Binder design against eIF4E from Tubulinosematidae

A tyrosine on a loop near the N-terminus marks this site on eukaryotic translation initiation factor 4E, the protein that recognizes the mRNA cap. Beside the loop lie helices rich in leucine, with lysines and glutamates along their edges. All structures and binding changes here come from computation, and none has been observed experimentally.

Target: MPCAMDGQYLLQTPWTFWYDCKVKKNATHEEWQDSLHKIATVTDVPTLLYALENIEPLDSWPVSSNLHIFREDIKPAWEDKYNVGGGKWIFEVVRGDDSLDIQEVWKKTVSLCISENIPDELICGVVFSPRRVVNRFSIWTCEKSDSVLNIGKMWKDLVGSEKYADFYFRSNREQLEGGQYWNKNLFTV

Starting minibinder, 63 residues: MLKFNPNGNYKLTSKELFFILFLYTGDYDEKEAKEILKEADSLDSEEREVILEVFKAVQKFKK

This is the structural model for those sequences.
Amino acid sequence: MPCAMDGQYLLQTPWTFWYDCKVKKNATHEEWQDSLHKIATVTDVPTLLYALENIEPLDSWPVSSNLHIFREDIKPAWEDKYNVGGGKWIFEVVRGDDSLDIQEVWKKTVSLCISENIPDELICGVVFSPRRVVNRFSIWTCEKSDSVLNIGKMWKDLVGSEKYADFYFRSNREQLEGGQYWNKNLFTV
Amino acid sequence: MLKFNPNGNYKLTSKELFFILFLYTGDYDEKEAKEILKEADSLDSEEREVILEVFKAVQKFKK
């Protein structure tokens, strides 16, 4: 059994993999919260990379499921105390478009976030979300001020292209006080 | 030394971690990785050695 103390080359902080599947027809909202499953917490580079390579291919994940990688102490839900006041950068790729490899996008996105190259633990986690038309990638942050702009710029430089250049940031919290129409983009890069 | 651990564990700096993950996600072979690390002016020789050691150790996980 691999042990965190036996692992060489430790991460700065531990990160936890989670998944959920929204396709259950009979789920109540309580059962929906119970559908969130912890896969593993990784503390070192070899274990992280082994986990990344051994998750099912992203294109095989069901529509409306989510794969989350969050800091150990942060639940991958907007209500978590670290997420509630923050937001997320969003990047979407059309499903079936071979011009961009979603496995590569995911690995680069995870690598950007876990490297701790972004100061002050601003990044809370990352989410892969296959949907009917697009595969959505999200980087969740604990703030929604100008402090998050560099994340979007770095992410666009890392995974963007001429065809896929639309990176936008939205609040995690639903807009209940005058904005039921839609959640507006706070930033774009 | 500050990072010494009797079990041999080493906590990577953010710089080391960034380069390890950057090299891993690329399609670089060992020769290319060495050239990239050599040209990274921000790295010292110990950092380059750690990064390359980890890079080589994790190639077996790539599919």
């Amino acid at each position: 059994m691999p042990c965190a103390m036996d692992g060489q080359y430790l991460l700065q902080t531990p990160w936890t993999f989670w998944y959920d599947c929204k396709v259950k027809k009979n789920a109540t909202h309580e059962e929906w919260q119970d559908s969130l499953h912890k896969i593993a917490t990784v503390t070192d580079v070899p274990t992280l990379l082994y986990a990344l390579e051994n998750i099912e291919p992203l294109d095989s994940w069901p529509v409306s499921s989510n794969l989350h990688i969050f800091r150990e102490d942060i639940k991958p839900a907007w209500e978590d105390k670290y997420n509630v006041g923050g937001g997320k950068w969003i990047f979407e790729v059309v499903r079936g478009d071979d011009s961009l490899d979603i496995q590569e996008v995911w690995k680069k996105t995870v690598s950007l976030c876990i490297s701790e190259n972004i100061p002050d633990e601003l990044i809370c986690g990352v989410v892969f979300s296959p949907r009917r038309v697009v595969n959505r990638f999200s980087i969740w942050t604990c703030e929604k001020s100008d402090s998050v702009l560099n994340i979007g710029k770095m992410w666009k430089d890392l995974v963007g292209s001429e065809k896929y250049a639309d990176f936008y940031f939205r609040s995690n919290r639903e807009q209940l006080e005058g904005g039921q129409y839609w959640n507006k983009n706070l930033f774009t890069v | 030394m500050l990072k010494f651990n009797p079990n041999g564990n080493y906590k990577l700096t953010s710089k080391e971690l960034f380069f390890i993950l950057f090299l891993y996600t690329g399609d670089y072979d060992e020769k290319e990785a060495k050239e990239i690390l050599k040209e990274a002016d921000s790295l010292d020789s110990e950092e380059r050695e750690v990064i390359l050691e980890v890079f080589k150790a994790v190639q077996k996980f790539k599919k």

The binder pairs a stretch of its backbone with the target's loop and lays its first and third helices against the neighboring surface. Mutations are always in the binder, and the residues they are said to touch belong to the target. Each design is made from, and compared with, the template, meaning the best design so far.

The first design combines N9I, L17T and T25L. Binder Asn9 only grazes the target's loop, Leu17 rests on Leu11 and Ser115, and Thr25 on Lys107 and Lys108. Introducing the three is predicted to leave binding about intact, and the template stays. Ile9 meets Leu10 and Thr17 keeps only Ser115, while Leu25 gives up Lys108, reaches Leu49 and Leu52, and hydrogen-bonds to Lys107 through its backbone. Gains at position 25 may offset the loss at 17.

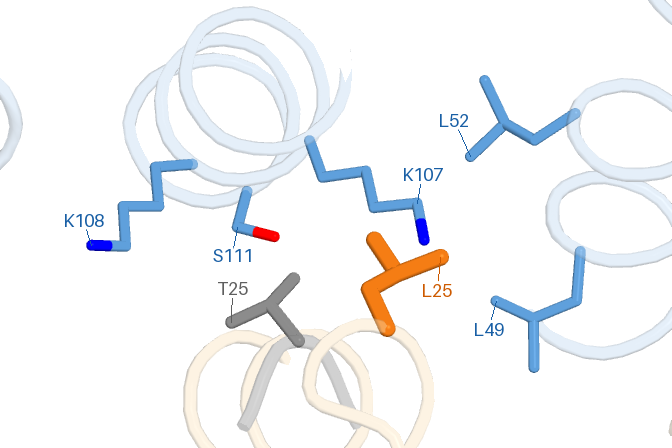
T25L among target Leu49, Leu52, Lys107, Lys108 and Ser111, with the old side chain gray, the new one orange and target residues blue. Each close-up shows one of several predicted models, with close polar atoms joined by dashes; only those that persist from model to model count as bonds in the text.

Next come N5T, L17E and Y24R. Binder Asn5 has no lasting contact, Leu17 lies on Leu11 and Ser115, and Tyr24 leans on Leu49 and Glu53, hydrogen-bonding to the latter. The variant is predicted to bind far less avidly than the template. No reliable pose emerges, so any reason is conjecture, but a carboxylate beside target Leu11 could be costly to bury, and arginine may replace the tyrosine ring poorly.

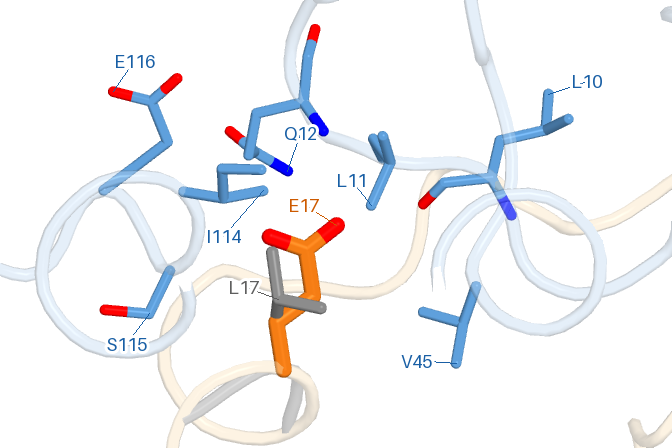
L17E, with the variant laid onto the earlier design's pose, near target Leu11, Val45, Ile114 and Ser115.

Another design carries Y10S, F18P and K63Y. Binder Tyr10 pairs its backbone with Tyr9 and Leu10 and rests on Tyr9, Phe18 touches Ser115, and Lys63 lies against Glu53, hydrogen-bonding to its backbone. Placed in the template, these mutations shift predicted binding unfavorably. The complex cannot be modelled with confidence. Proline inside the first helix is a plausible culprit, since it lacks the amide hydrogen that helical bonding needs.

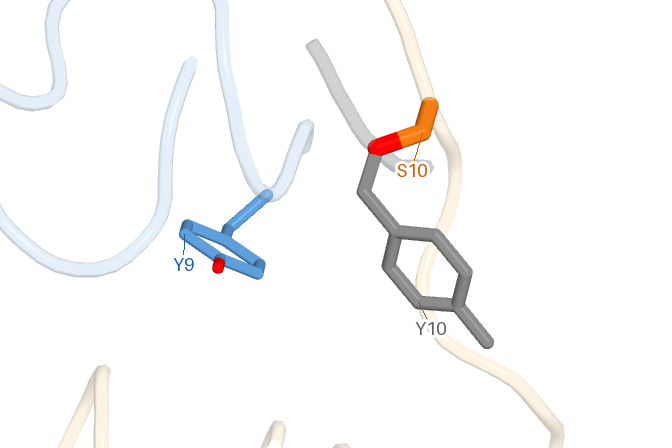
Y10S beside target Tyr9.

F22M alone changes a first-helix phenylalanine that has no steady contact with the target. Introducing it is expected to raise binding, and this design becomes the template. Met22 settles on Lys108 and Leu158, and binder Phe18 gains Leu112. The flexible methionine probably fits a space that the rigid ring could not use.

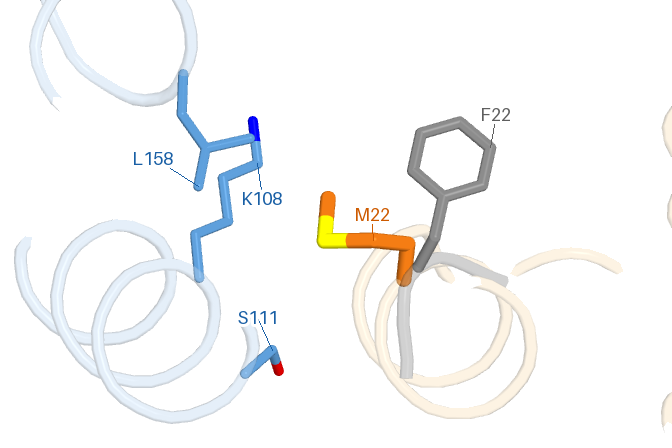
F22M with target Lys108, Ser111 and Leu158.

Y10S, F18L and Y24K replace aromatic residues. Binder Tyr10 pairs its backbone with Leu10, Phe18 covers Leu112, Ser115 and Asn117, and Tyr24 holds Leu49 and Glu53. This variant is expected to bind much less avidly than the template. Its placement is too uncertain to give contacts. Losing so much aromatic surface may be the cause, though the mutations cannot be separated.

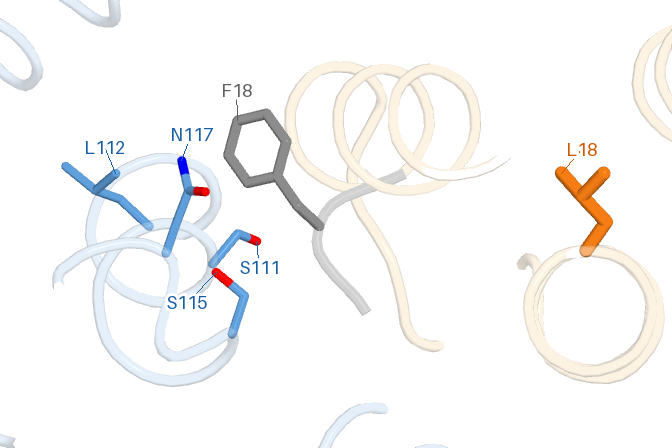
F18L, with the variant laid onto the earlier design's pose, near target Ser111, Leu112, Ser115 and Asn117.

The next design has K11R, T25A and K60E. Binder Lys11 lies along Leu10 and Gln12 and hydrogen-bonds to the Gln12 backbone, Thr25 touches Lys107, and Lys60 brushes Met5. Together the mutations move predicted binding in the unfavorable direction. Arg11 adds a hydrogen bond to the Leu11 backbone, Ala25 touches Lys107 and Lys108, and Glu60 makes no steady contact. Binder Val58 and Phe61 both leave Pro46, so a looser third helix may outweigh the new bond.

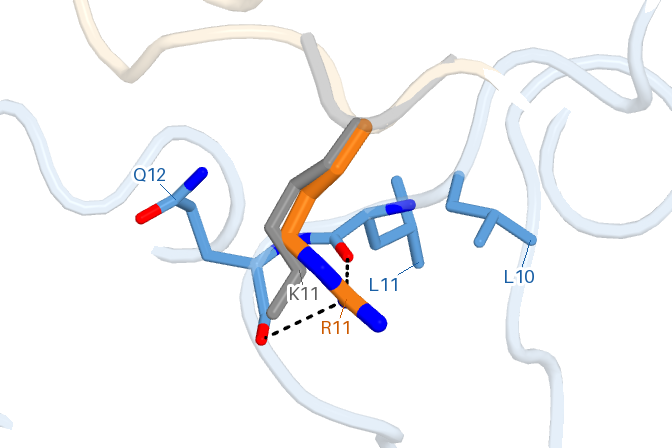
K11R along target Leu10, Leu11 and Gln12.

K11R is then paired with L17Q and K60Q. Binder Lys11 and Lys60 start from those same contacts, and Leu17 from Leu11 and Ser115. Introducing this set is predicted to lower binding. Arg11 bonds to the Leu11 backbone but loses Gln12, and Gln60 skims Met1. Gln17 keeps the leucine's contacts and bonds to the backbone of Gln12 and Ile114, while binder Ser14 loses its bonds to Ser115 and Glu116. The new polar contacts may not repay the cost of shielding an amide from water.

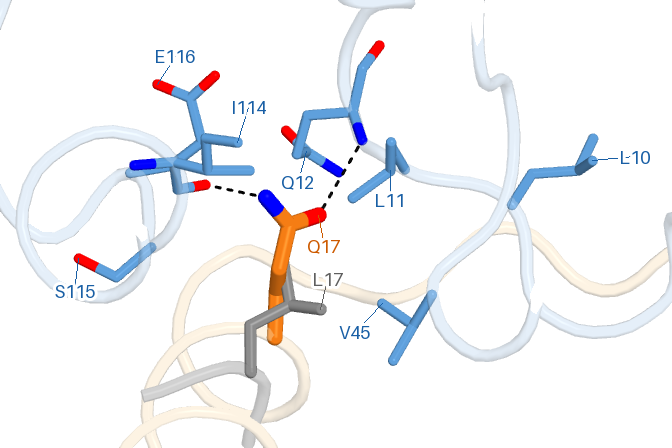
L17Q near target Leu11, Gln12, Ile114 and Ser115.

T13S, S14P and T25V follow. Binder Thr13 grazes Gln12, Ser14 rests on Glu116 and bonds to the backbone of Ser115 and Glu116, and Thr25 touches Lys107. The variant is predicted to bind more avidly, and it takes over as the template. Ser13 still only grazes Gln12, Pro14 sits against Gln12 and Glu116, and Val25 against Lys107 and Lys108. Binder Met22 trades Leu158 for Ser111. Proline often suits the start of a helix, and valine may suit the hydrocarbon stems of the lysines, so either could contribute.

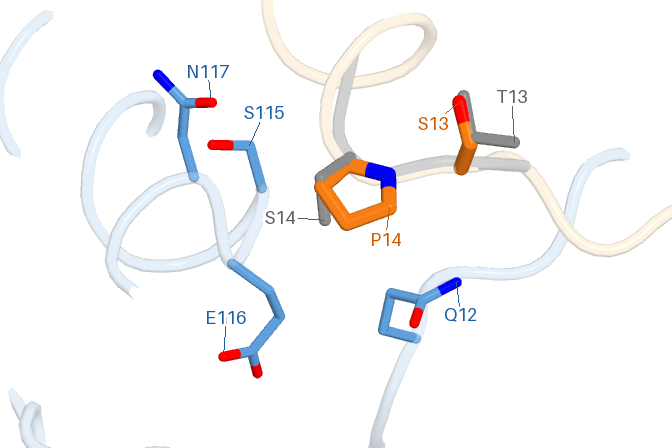
S14P and T13S beside target Gln12, Ser115, Glu116 and Asn117.

Another design makes N9Q, Y10N and K60Q. Binder Asn9 touches Leu10, Tyr10 pairs its backbone with that residue, and Lys60 has no lasting contact. In the template, these mutations leave predicted binding roughly where it was, and they are not kept. Gln9 loses its contact and Gln60 brushes Pro2 and Met5, but Asn10 preserves the pairing. Position 10 seems to work mainly through its backbone.

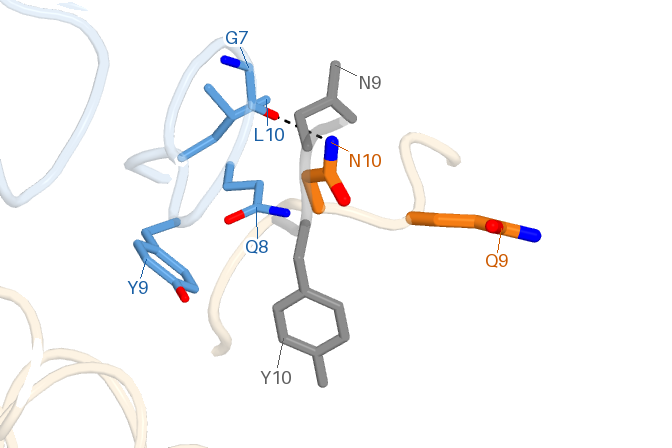
Y10N and N9Q along target Gly7, Gln8, Tyr9 and Leu10.

N5D, K15N and E39K alter binder residues with no steady hold on the target. Introducing them is expected to raise binding, and all three enter the template. Asn15 just reaches Asn117, and Asp5 and Lys39 still make no lasting contact. Elsewhere, binder Phe4 meets Gly7, and binder Gly8 pairs its backbone with Gly7 and Gln8. The benefit may be indirect, through the shape of the binder's N-terminal loop.

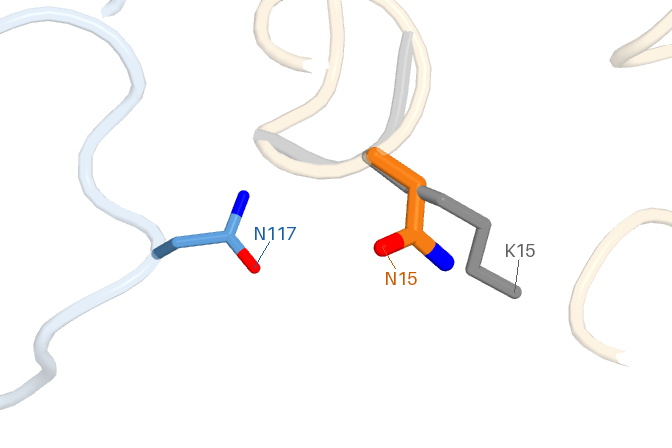
K15N near target Asn117.

V58L enlarges a third-helix valine that rests on Leu49. The variant is predicted to bind less avidly than the template. Leu58 adds Val45 and binder Phe61 reaches Met5, but the binder's Leu2 leaves Tyr9, and its Phe4 and Gly8 leave Gly7. The longer side chain may wedge the binder into a poorer position.

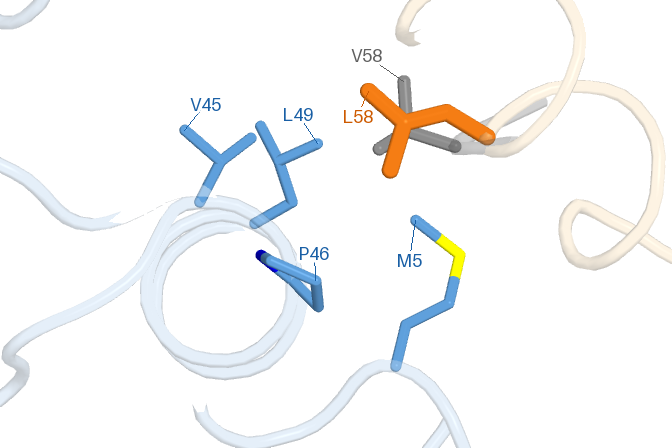
V58L with target Met5, Val45, Pro46 and Leu49.

The next design combines L37I, V54I and F61N. Binder Leu37 has no steady contact, Val54 touches Tyr9, and Phe61 covers Pro46 and Tyr50. The combination shifts computed binding unfavorably. Ile37 stays clear of the target and Ile54 keeps Tyr9, but Asn61 loses the ring's contacts, and binder Phe4 and Gly8 release the target's loop. A small amide probably cannot replace the nonpolar cover over Pro46.

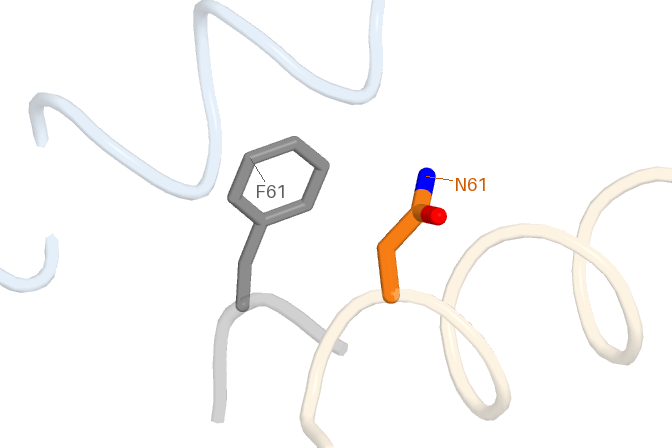
F61N, with the old binder laid onto the new pose and no target residue close enough to be drawn.

G26F comes with V54I and V58L. Binder Gly26 makes no lasting contact, Val54 touches Tyr9, and Val58 touches Leu49. Introducing these is predicted to lower binding sharply. Phe26 reaches Glu104 and Lys108, Ile54 stays on Tyr9, and Leu58 moves from Leu49 to Val45 and Pro46. The binder's N-terminal loop again loses contacts. V58L is computed to be unfavorable by itself, and enlarging the neighboring valine may compound the crowding.

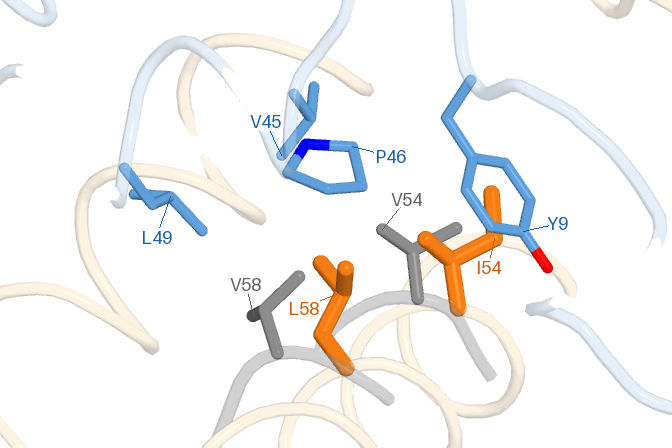
V58L and V54I against target Tyr9, Val45, Pro46 and Leu49.

K11R, L21F and F61M are tried together. Binder Lys11 touches Gln12, Leu21 sits on Leu48 and Ser111, and Phe61 on Pro46 and Tyr50. This variant is expected to bind less avidly than the template. Arg11 gains Leu10 and bonds to the backbone of Leu11 and Gln12, and Phe21 spreads onto Val45, Leu49 and Ser115. Met61 keeps only Pro46, and binder Phe4 and Gly8 lose the target's loop. The ring at 21 may be too bulky for this central spot despite its wider reach.

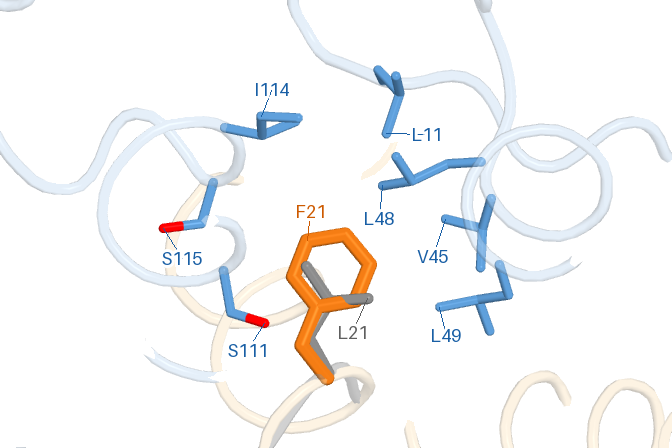
L21F among target Val45, Leu48, Leu49, Ser111 and Ser115.

Another design carries N15Y, F18Y and V25N. Binder Asn15 grazes Asn117, Phe18 covers Leu112, Ser115 and Asn117, and Val25 lies on Lys107 and Lys108. Placed in the template, the mutations produce a large unfavorable shift in predicted binding. Tyr15 still only grazes Asn117, Tyr18 retains just Ser115, and Asn25 keeps Lys107 and bonds to Ser111 but loses Lys108. Polar groups at 18 and 25 probably suit these largely nonpolar contacts poorly.

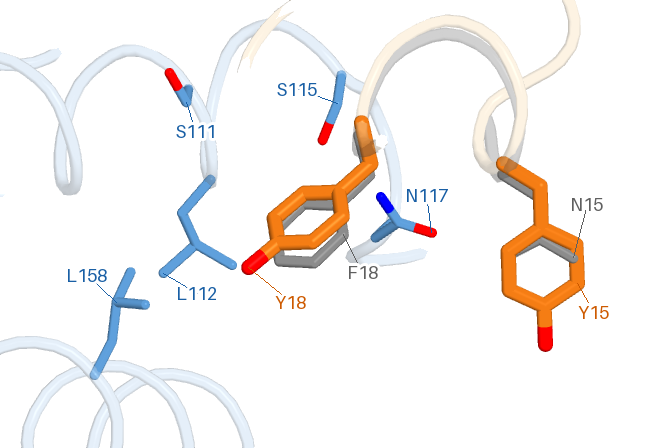
F18Y and N15Y near target Leu112, Ser115, Asn117 and Leu158.

K11I, V25L and G26F come next. Binder Lys11 touches Gln12, Val25 touches Lys107 and Lys108, and Gly26 has no steady contact. Introducing them is expected to raise binding, and this design becomes the template. Ile11 spans Leu10 and Gln12, Leu25 reaches Leu52 and keeps Lys107, bonding to it through its backbone, and Phe26 covers Glu104, Lys107 and Lys108. Added nonpolar packing seems to outweigh the loss of binder Leu2, Phe4 and Gly8 contacts with the target's loop. No single mutation can take the credit, as leucine at 25 and phenylalanine at 26 also occur in designs that do not improve.

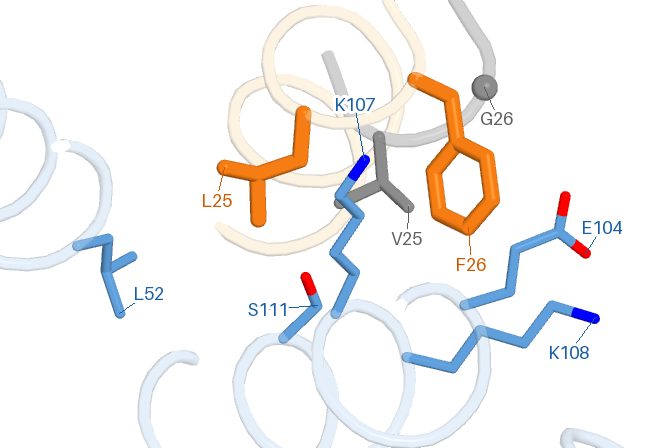
V25L and G26F with target Leu52, Glu104, Lys107, Lys108 and Ser111.

I11W replaces the binder isoleucine lying across Leu10 and Gln12. The variant is predicted to bind less avidly than the template. Trp11 touches the same residues, but binder Leu12 loses its backbone bonds to Leu10 and Gln12 and its contact with Val45. The bulky indole probably disturbs the pairing of the loops.

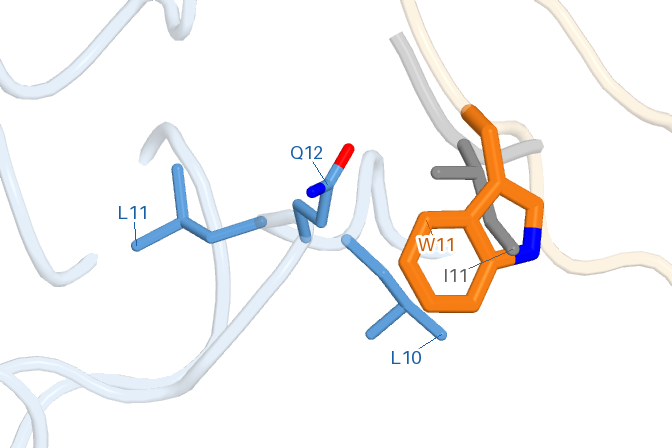
I11W beside target Leu10, Leu11 and Gln12.

The best design overall carries N5D, K11I, T13S, S14P, K15N, F22M, T25L, G26F and E39K. It is predicted to bind far better than the starting design, and its interface is modelled with confidence.

Final binder: MLKFDPNGNYILSPNELFFILMLYLFDYDEKEAKEILKKADSLDSEEREVILEVFKAVQKFKK

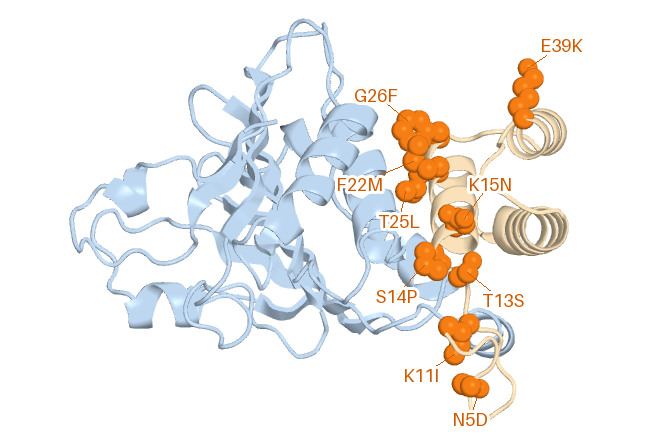
The final complex, with the target pale blue, the binder pale orange and the side chains that differ from the start as orange spheres.

Against this target, the predictions favor backbone pairing at the loop and well-fitted nonpolar side chains across the helices. Binder positions 10 and 12 pair with target Leu10. Position 10 tolerates asparagine, and position 11 does well with isoleucine, less well with tryptophan or in the arginine designs. The first helix carries most of the packing, with proline at 14, Leu17 on target Leu11, Phe18 on target Leu112 and Leu158, and Leu21 on target Leu48. Binder Met22, Leu25 and Phe26 line target Lys107 and Lys108, treating these charged residues as a packing surface, while binder Tyr24 offers a ring to Leu49 and a hydrogen bond to Glu53. On the third helix, the predictions favor valines at 54 and 58, against target Tyr9 and Leu49, and phenylalanine at 61 over target Pro46.

The clearest things to avoid, each modelled alone, are leucine at 58 and tryptophan at 11. From combined mutations, and so less firmly, the predictions also disfavor glutamate or glutamine at 17, replacing the rings at 18, 24 or 61, a ring at 21, and alanine or asparagine at 25.